# Nanobody replacements against a DUF2802 domain-containing protein

Target, a DUF2802 domain-containing protein: MDRKTRTDNADAERELANMADGVILTRALAGVAEVQVWKLETLSAAGDDIDDHERVEASAELTMSLCTYSKQVKQMVDSGQSLADIAHLTGLEVDELRLAVSYAP

Starting nanobody, numbered sequentially rather than by an antibody scheme: QLQLVESGGGLVQPGGSLRLSCEASGFTIGFKRMYWYRQAPGKQRELVAMISKIGFTPYADSVKGRFTISRDNAKNTVYLQMNSLRPEDTAIYYCVTDDVTVPGEPKYWGKGTPVTVSS

This is the structural model for those sequences.
């Protein structure tokens, strides 16, 4: 294997690792957004006077975060990775990744 | 016509188990946040569990470890498995979907299914 082919393979592996890291990060951020929605809904259910604007913004942030996460997963699929490959690289479950792809624009 | 219909409630002894079902019609639950709420007589509503679009399942501290929310998209149904039931779990349980992407949109609530935990 010549030097150019080894360098190209190393670049491809690095780019794949970066995409997997992006999936992990955006999933974690979506999780934070879901916790916020959960907290506001819990307070609303208890009868606290929660501004509807805050609830709408938290829901919108969650929607955007899930969309970003879903797009990151879709990009890996579009690059030729199977859901099983993505699960191996990210530590996520295949069934979750399938759901994420179904949300991707 | 959007509808959520809960079932599986009833009378059960302390320590027993029940599985509540919530079947949706008029829409697909696959990518919606789904919730279980409960309200005991004379008490405020309590958010019990949520299942998110990507499978996060937070629970109220009072039920954590005893209740499990799950979803079967093929049946368009959400479940609440309730184990180790206590008298304090006595309430009407409601299945709810979150649809606040447009300001002023109400959540859709089921009719509720009563659960009584008593000797």
């Amino acid at each position: 294997m010549d030097r150019k082919t080894r360098t190209d393979n190393a670049d491809a592996e690095r780019e794949l690792a970066n995409m997997a890291d992006g999936v992990i990060l955006t999933r974690a951020l979506a999780g934070v957004a879901e916790v916020q929605v959960w907290k506001l809904e819990t307070l609303s259910a208890a009868g606290d006077d929660i501004d509807d604007h805050e609830r709408v913004e938290a829901s919108a942030e969650l929607t955007m975060s899930l969309c970003t996460y879903s797009k990151q997963v879709k990009q890996m699929v579009d690059s030729g990775q199977s859901l099983a490959d993505i699960a191996h690289l990210t530590g996520l479950e295949v069934d979750e990744l399938r759901l994420a792809v179904s949300y991707a624009p | 016509q959007l509808q959520l219909v809960e079932s599986g409630g009833g009378l059960v002894q302390p320590g027993g188990s029940l599985r509540l079902s919530c079947e949706a019609s008029g829409f697909t639950i696959g990518f919606k946040r789904m919730y279980w709420y409960r309200q005991a007589p004379g008490k405020q509503r309590e958010l019990v569990a949520m299942i998110s679009k990507i499978g996060f399942t937070p629970y109220a501290d009072s039920v954590k470890g005893r209740f499990t929310i799950s979803r079967d998209n093929a049946k368009n149904t959400v479940y609440l498995q309730m184990n180790s039931l206590r008298p304090e779990d006595t309430a009407i349980y409601y299945c709810v979907t979150d649809d606040v992407t447009v300001p002023g949109e109400p959540k859709y609530w089921g009719k509720g299914t009563p659960v009584t935990v008593s000797s």

All structures and effects on binding described here are computed predictions, not laboratory measurements.

## Design 1: I54G

What happens when I54G removes a side chain from the binder's CDR2?

Prediction: The design ranks worse than the starting sequence. Ile54 rests against target Leu66 and Tyr69, and with glycine the binder cannot be placed reliably. Lost hydrophobic contact and a looser loop are both plausible causes.

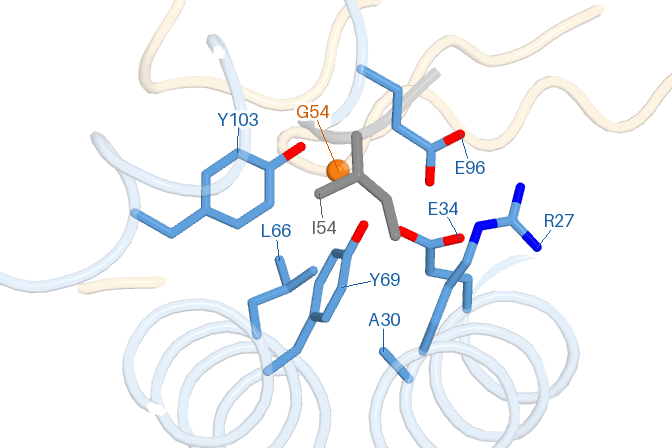
I54G near target Leu66 and Tyr69, with the old side chain gray, the new residue orange and target residues blue. In every panel, a dashed line is a polar contact in that particular model; the description keeps to bonds found in a majority of the models.

## Design 2: G104L

How does the binder respond to G104L, which adds a hydrophobic side chain to CDR3?

Prediction: Predicted binding is greatly improved, and this design becomes the parent sequence. Gly104 has no lasting partner, whereas leucine lies against target Arg55, whose long side chain offers some nonpolar surface.

Elsewhere, binder Tyr35 gains a hydrogen bond to target Glu41, and binder Phe31 and Arg33 reach target Leu99 and Val37, respectively. Arg33 loses its hydrogen bond to target Ser59, while binder Ile54 and Phe56 leave target Leu66 and Arg27. The benefit may partly reflect this wider resettling.

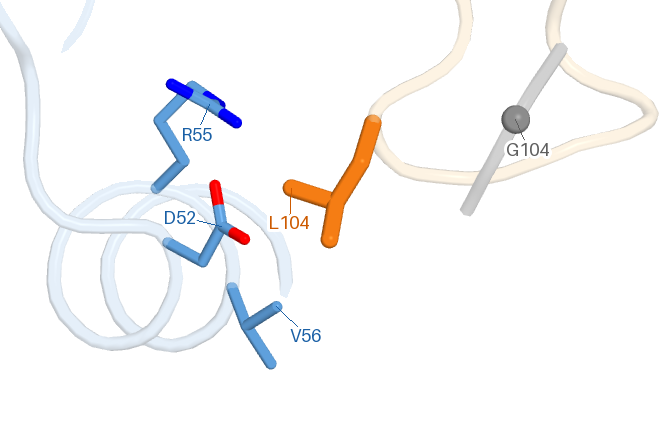
G104L near target Asp52, Arg55 and Val56, with the old binder laid onto the new pose.

## Design 3: I54G

What does I54G do in the new parent sequence?

Prediction: Predicted affinity is much lower. Binder Ile54 now touches target Ala30, Glu34 and Tyr69, and its backbone hydrogen-bonds to target Arg27. Glycine could in principle keep that bond, yet no dependable complex emerges, suggesting that the side chain helps seat the loop.

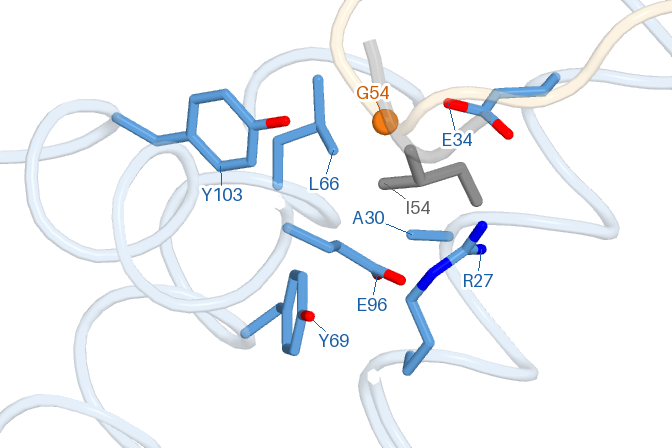
I54G with target Arg27, Ala30, Glu34 and Tyr69.

## Design 4: Y35E

Y35E exchanges an aromatic residue in CDR1 for an acidic one. What follows?

Prediction: The design ranks far worse. Binder Tyr35 both leans on target Glu41 and hydrogen-bonds to it, while the variant has no well-defined binding position. Glutamate probably sets one negative charge against another, besides removing the ring.

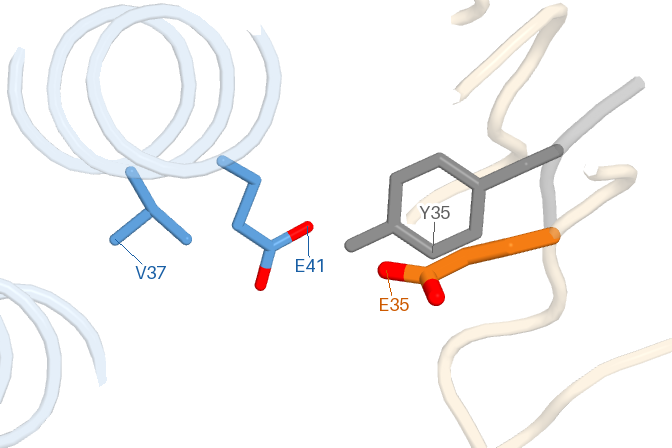
Y35E beside target Val37 and Glu41.

## Design 5: I54R

What is the effect of placing a positive charge in CDR2 with I54R?

Prediction: Predicted binding is sharply reduced. Although target Glu34 is a potential salt-bridge partner, the binder's placement becomes uncertain. A long, charged side chain seems ill suited to the spot that isoleucine fills by target Ala30 and Tyr69.

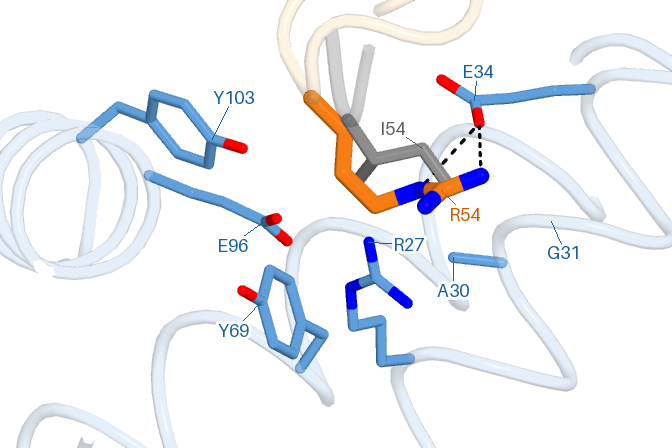
I54R among target Ala30, Glu34, Tyr69 and Glu96.

## Design 6: M50F

How does M50F, an aromatic replacement in CDR2, compare with the parent sequence?

Prediction: It ranks far worse. Binder Met50 sits against target Trp38, and phenylalanine yields no trustworthy arrangement of the two proteins. Both side chains are hydrophobic, so the likely problem is shape: a rigid ring cannot bend as methionine does.

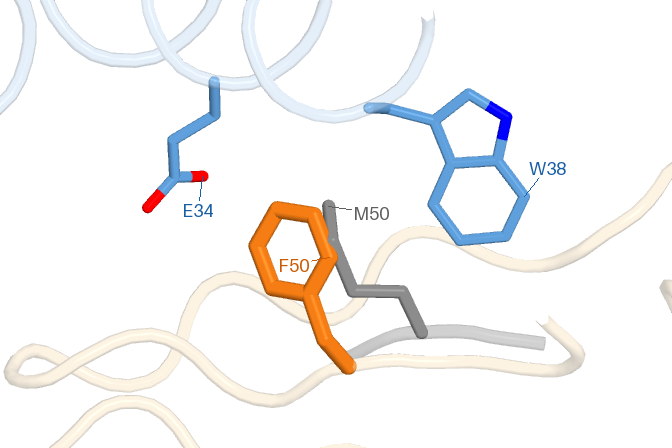
M50F next to target Glu34 and Trp38.

## Design 7: M50I

And M50I, which keeps roughly the size of methionine?

Prediction: Here too, predicted affinity is much lower. The modelled complex is too uncertain to show what becomes of the contact with target Trp38. Isoleucine branches near the backbone and has a shorter reach, so similar volume may not give a similar fit.

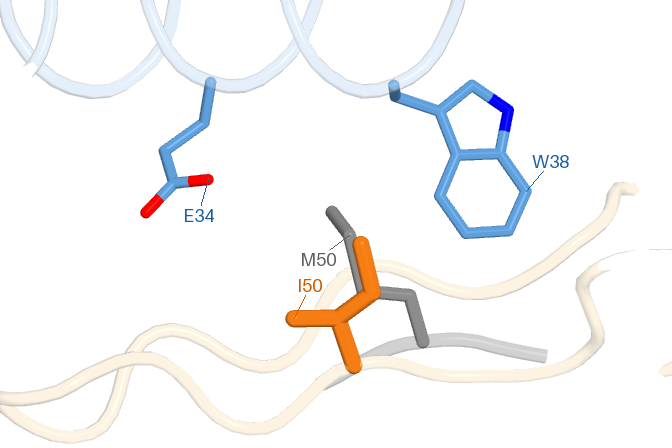
M50I next to target Glu34 and Trp38.

## Design 8: P58Y

What comes of P58Y, which trades a CDR2 proline for tyrosine?

Prediction: Predicted binding is reduced. Proline touches target Trp38; tyrosine keeps that contact, adds target Glu34 and Val35, and hydrogen-bonds to the backbone of target Gly31. However, binder Met50, Ile54 and Phe56 alter their contacts, and binder Tyr35 loses its hydrogen bond to target Glu41. The local gains appear not to repay this disturbance.

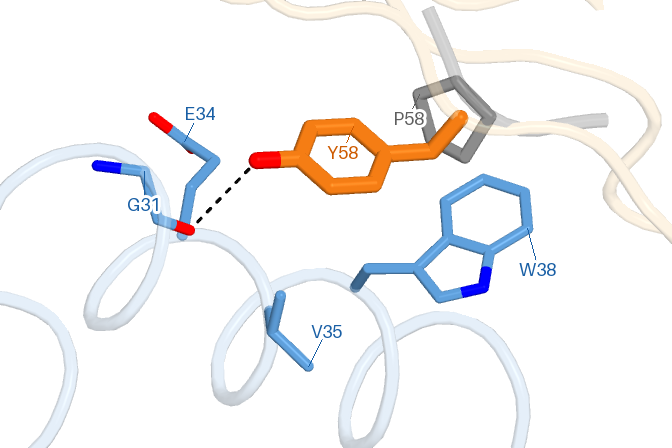
P58Y with target Gly31, Glu34, Val35 and Trp38.

## Design 9: I54T

I54T keeps a branched side chain but makes it smaller and polar. How does it rank?

Prediction: It ranks worse than the parent sequence. Threonine retains the backbone bond to target Arg27 and the contact with target Tyr69, and it hydrogen-bonds to target Glu34. It no longer touches target Ala30, though, and binder Tyr35 disengages from target Glu41. The new polar bond apparently cannot offset those losses.

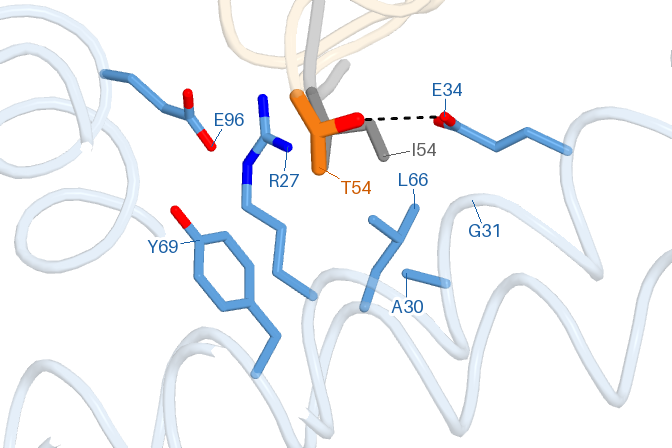
I54T near target Arg27, Ala30, Glu34 and Tyr69.

## Design 10: S52R

What happens when S52R puts a long, basic side chain in place of a CDR2 serine?

Prediction: A large reduction in predicted binding follows. Binder Ser52 lies against target Glu34, so arginine would offer a complementary charge, but the variant finds no convincing position on the target. There may be too little room for it.

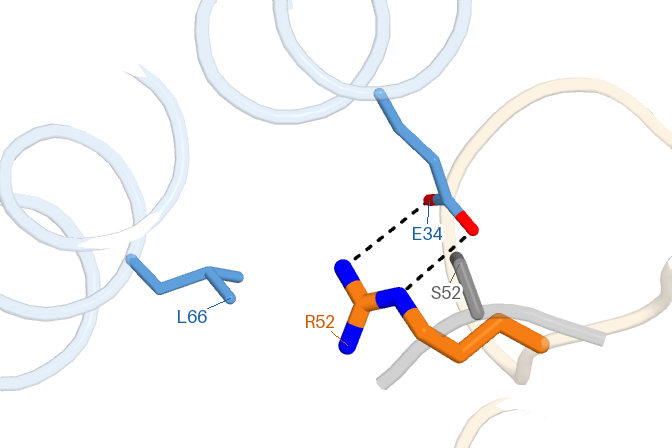
S52R beside target Glu34 and Leu66.

## Design 11: L104R

How does L104R, a switch from hydrophobic to charged in CDR3, affect the binder?

Prediction: The design ranks far worse. Leucine's contact with target Arg55 gives way to a salt bridge with target Asp52. Binder Pro103 gains contact with target Val56, but binder Lys107 comes near the like-charged Arg55. Hydrogen bonds also disappear between binder Tyr35 and target Glu41, and between the backbone of binder Lys53 and target Tyr103. Together these costs probably outweigh the salt bridge.

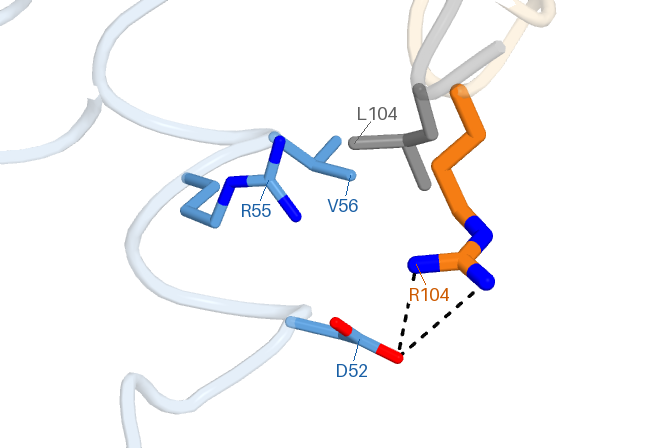
L104R with target Asp52, Arg55 and Val56.

## Design 12: I54F

What does a larger hydrophobic side chain do in CDR2, as in I54F?

Prediction: Predicted affinity is far lower. Phenylalanine keeps target Tyr69 and reaches target Leu66 and Glu96, but leaves the target's Arg27, Ala30 and Glu34. The hydrogen bonds from binder Tyr35 and Lys53 are again lost, suggesting that the ring's bulk displaces the binder.

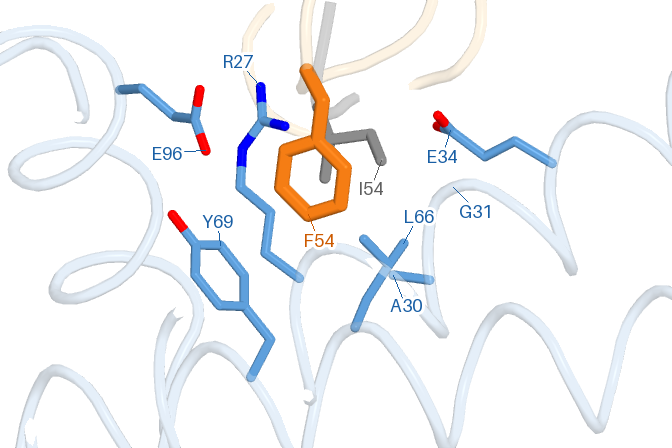
I54F among target Arg27, Ala30, Leu66, Tyr69 and Glu96.

## Design 13: E105G

E105G removes an acidic side chain from CDR3. What is the result?

Prediction: The design ranks better and becomes the parent sequence. Neither glutamate nor glycine touches the target consistently, so contacts do not explain the gain. Extra backbone freedom beside binder Leu104 is one possibility.

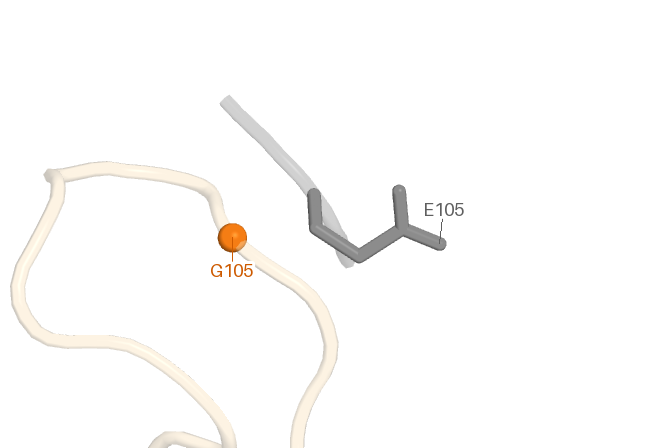
E105G, with no target residue close enough to be drawn.

## Design 14: V100T

What changes with V100T, which swaps a methyl group for a hydroxyl in CDR3?

Prediction: Predicted binding is improved, and the replacement joins the parent sequence. Neither residue has a stable target partner here, so the effect is presumably indirect. Binder Tyr37, Leu47 and Pro103 gain contacts with target Ala45, Thr42 and Leu62, respectively. Meanwhile, binder Arg33 and Leu104 release target Val37 and Ile50, and binder Lys53 loses its backbone bond to target Tyr103.

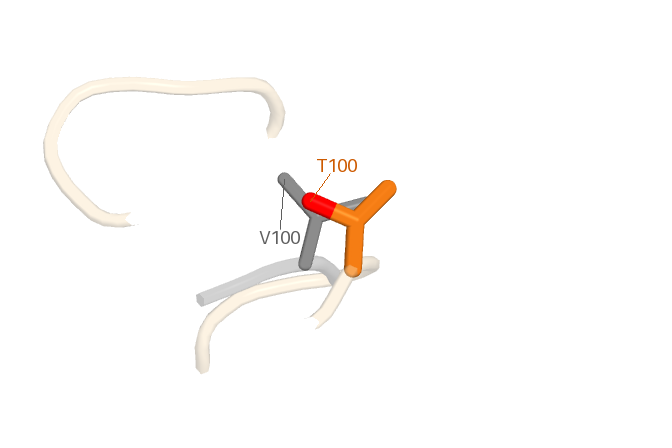
V100T, with no target residue near enough to show.

## Design 15: L104S

How does the binder fare with L104S, a small, polar replacement in CDR3?

Prediction: Its predicted affinity is much lower. In the parent sequence, Leu104 now nestles among target Val37, Leu40, Glu41 and Arg55, with a backbone hydrogen bond to Glu41. Serine leaves the binding geometry unresolved, probably because it cannot fill that space.

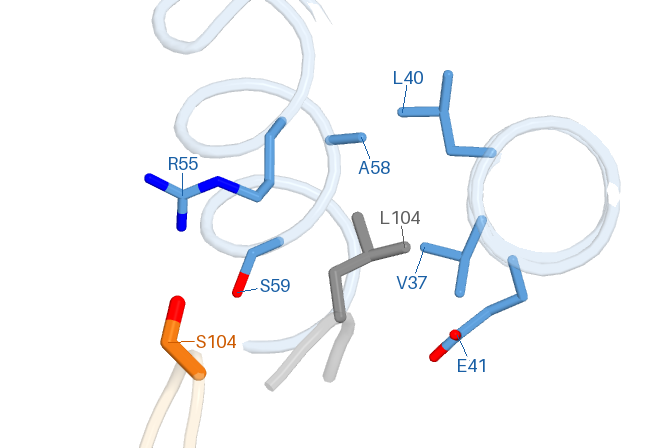
L104S laid onto the earlier design's pose, near target Val37, Leu40, Glu41 and Arg55.

## Design 16: M50W

What follows when M50W brings an indole ring into CDR2?

Prediction: Predicted binding is strongly reduced. Tryptophan keeps methionine's contact with target Trp38 and adds target Val37 and Glu41, while binder Arg33 gains a salt bridge to target Glu34. These gains do not explain the result, although a poor fit for a rigid, bulky side chain would agree with the other replacements here.

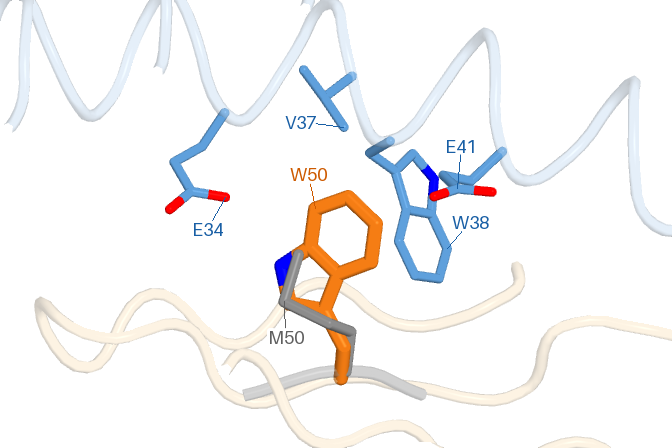
M50W with target Glu34, Val37, Trp38 and Glu41.

## What this target wants from a binder

Design 14, carrying G104L, E105G and V100T, is the best overall and ranks far better than the start.

Its sequence: QLQLVESGGGLVQPGGSLRLSCEASGFTIGFKRMYWYRQAPGKQRELVAMISKIGFTPYADSVKGRFTISRDNAKNTVYLQMNSLRPEDTAIYYCVTDDTTVPLGPKYWGKGTPVTVSS

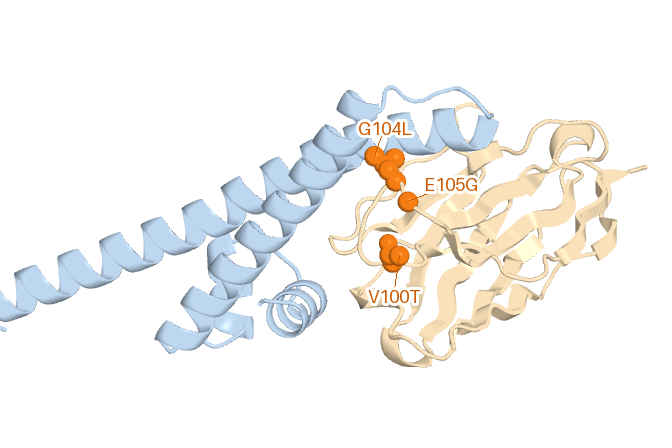
The final complex, with the target pale blue, the binder pale orange and side chains that differ from the start as orange spheres.

The predictions favor a binder that surrounds target Trp38 and Glu41. Binder Leu47, Met50 and Pro58 cover the tryptophan, with flexible, unbranched methionine preferred at position 50 and proline preferred to tyrosine at 58. The glutamate receives a hydrogen bond from binder Tyr35 and a salt bridge from binder Lys107. Several lower-ranking designs lose the Tyr35 bond, although none isolates its contribution.

On either side, the predictions favor medium-sized aliphatic residues in the binder: leucine at 104, against target Val37, Leu40 and Arg55, and isoleucine at 54, against target Ala30 and Tyr69. They also prefer small serine to arginine at binder position 52, and favor threonine at 100 and glycine at 105 without direct contact.

The replacements to avoid, by these predictions, are glutamate at binder position 35, rings or branching at 50, a ring at 54, and tiny, polar or positively charged residues at 54 and 104. An added hydrogen bond or salt bridge does not ensure higher predicted affinity, so each needs to be weighed against what changes across the rest of the interface.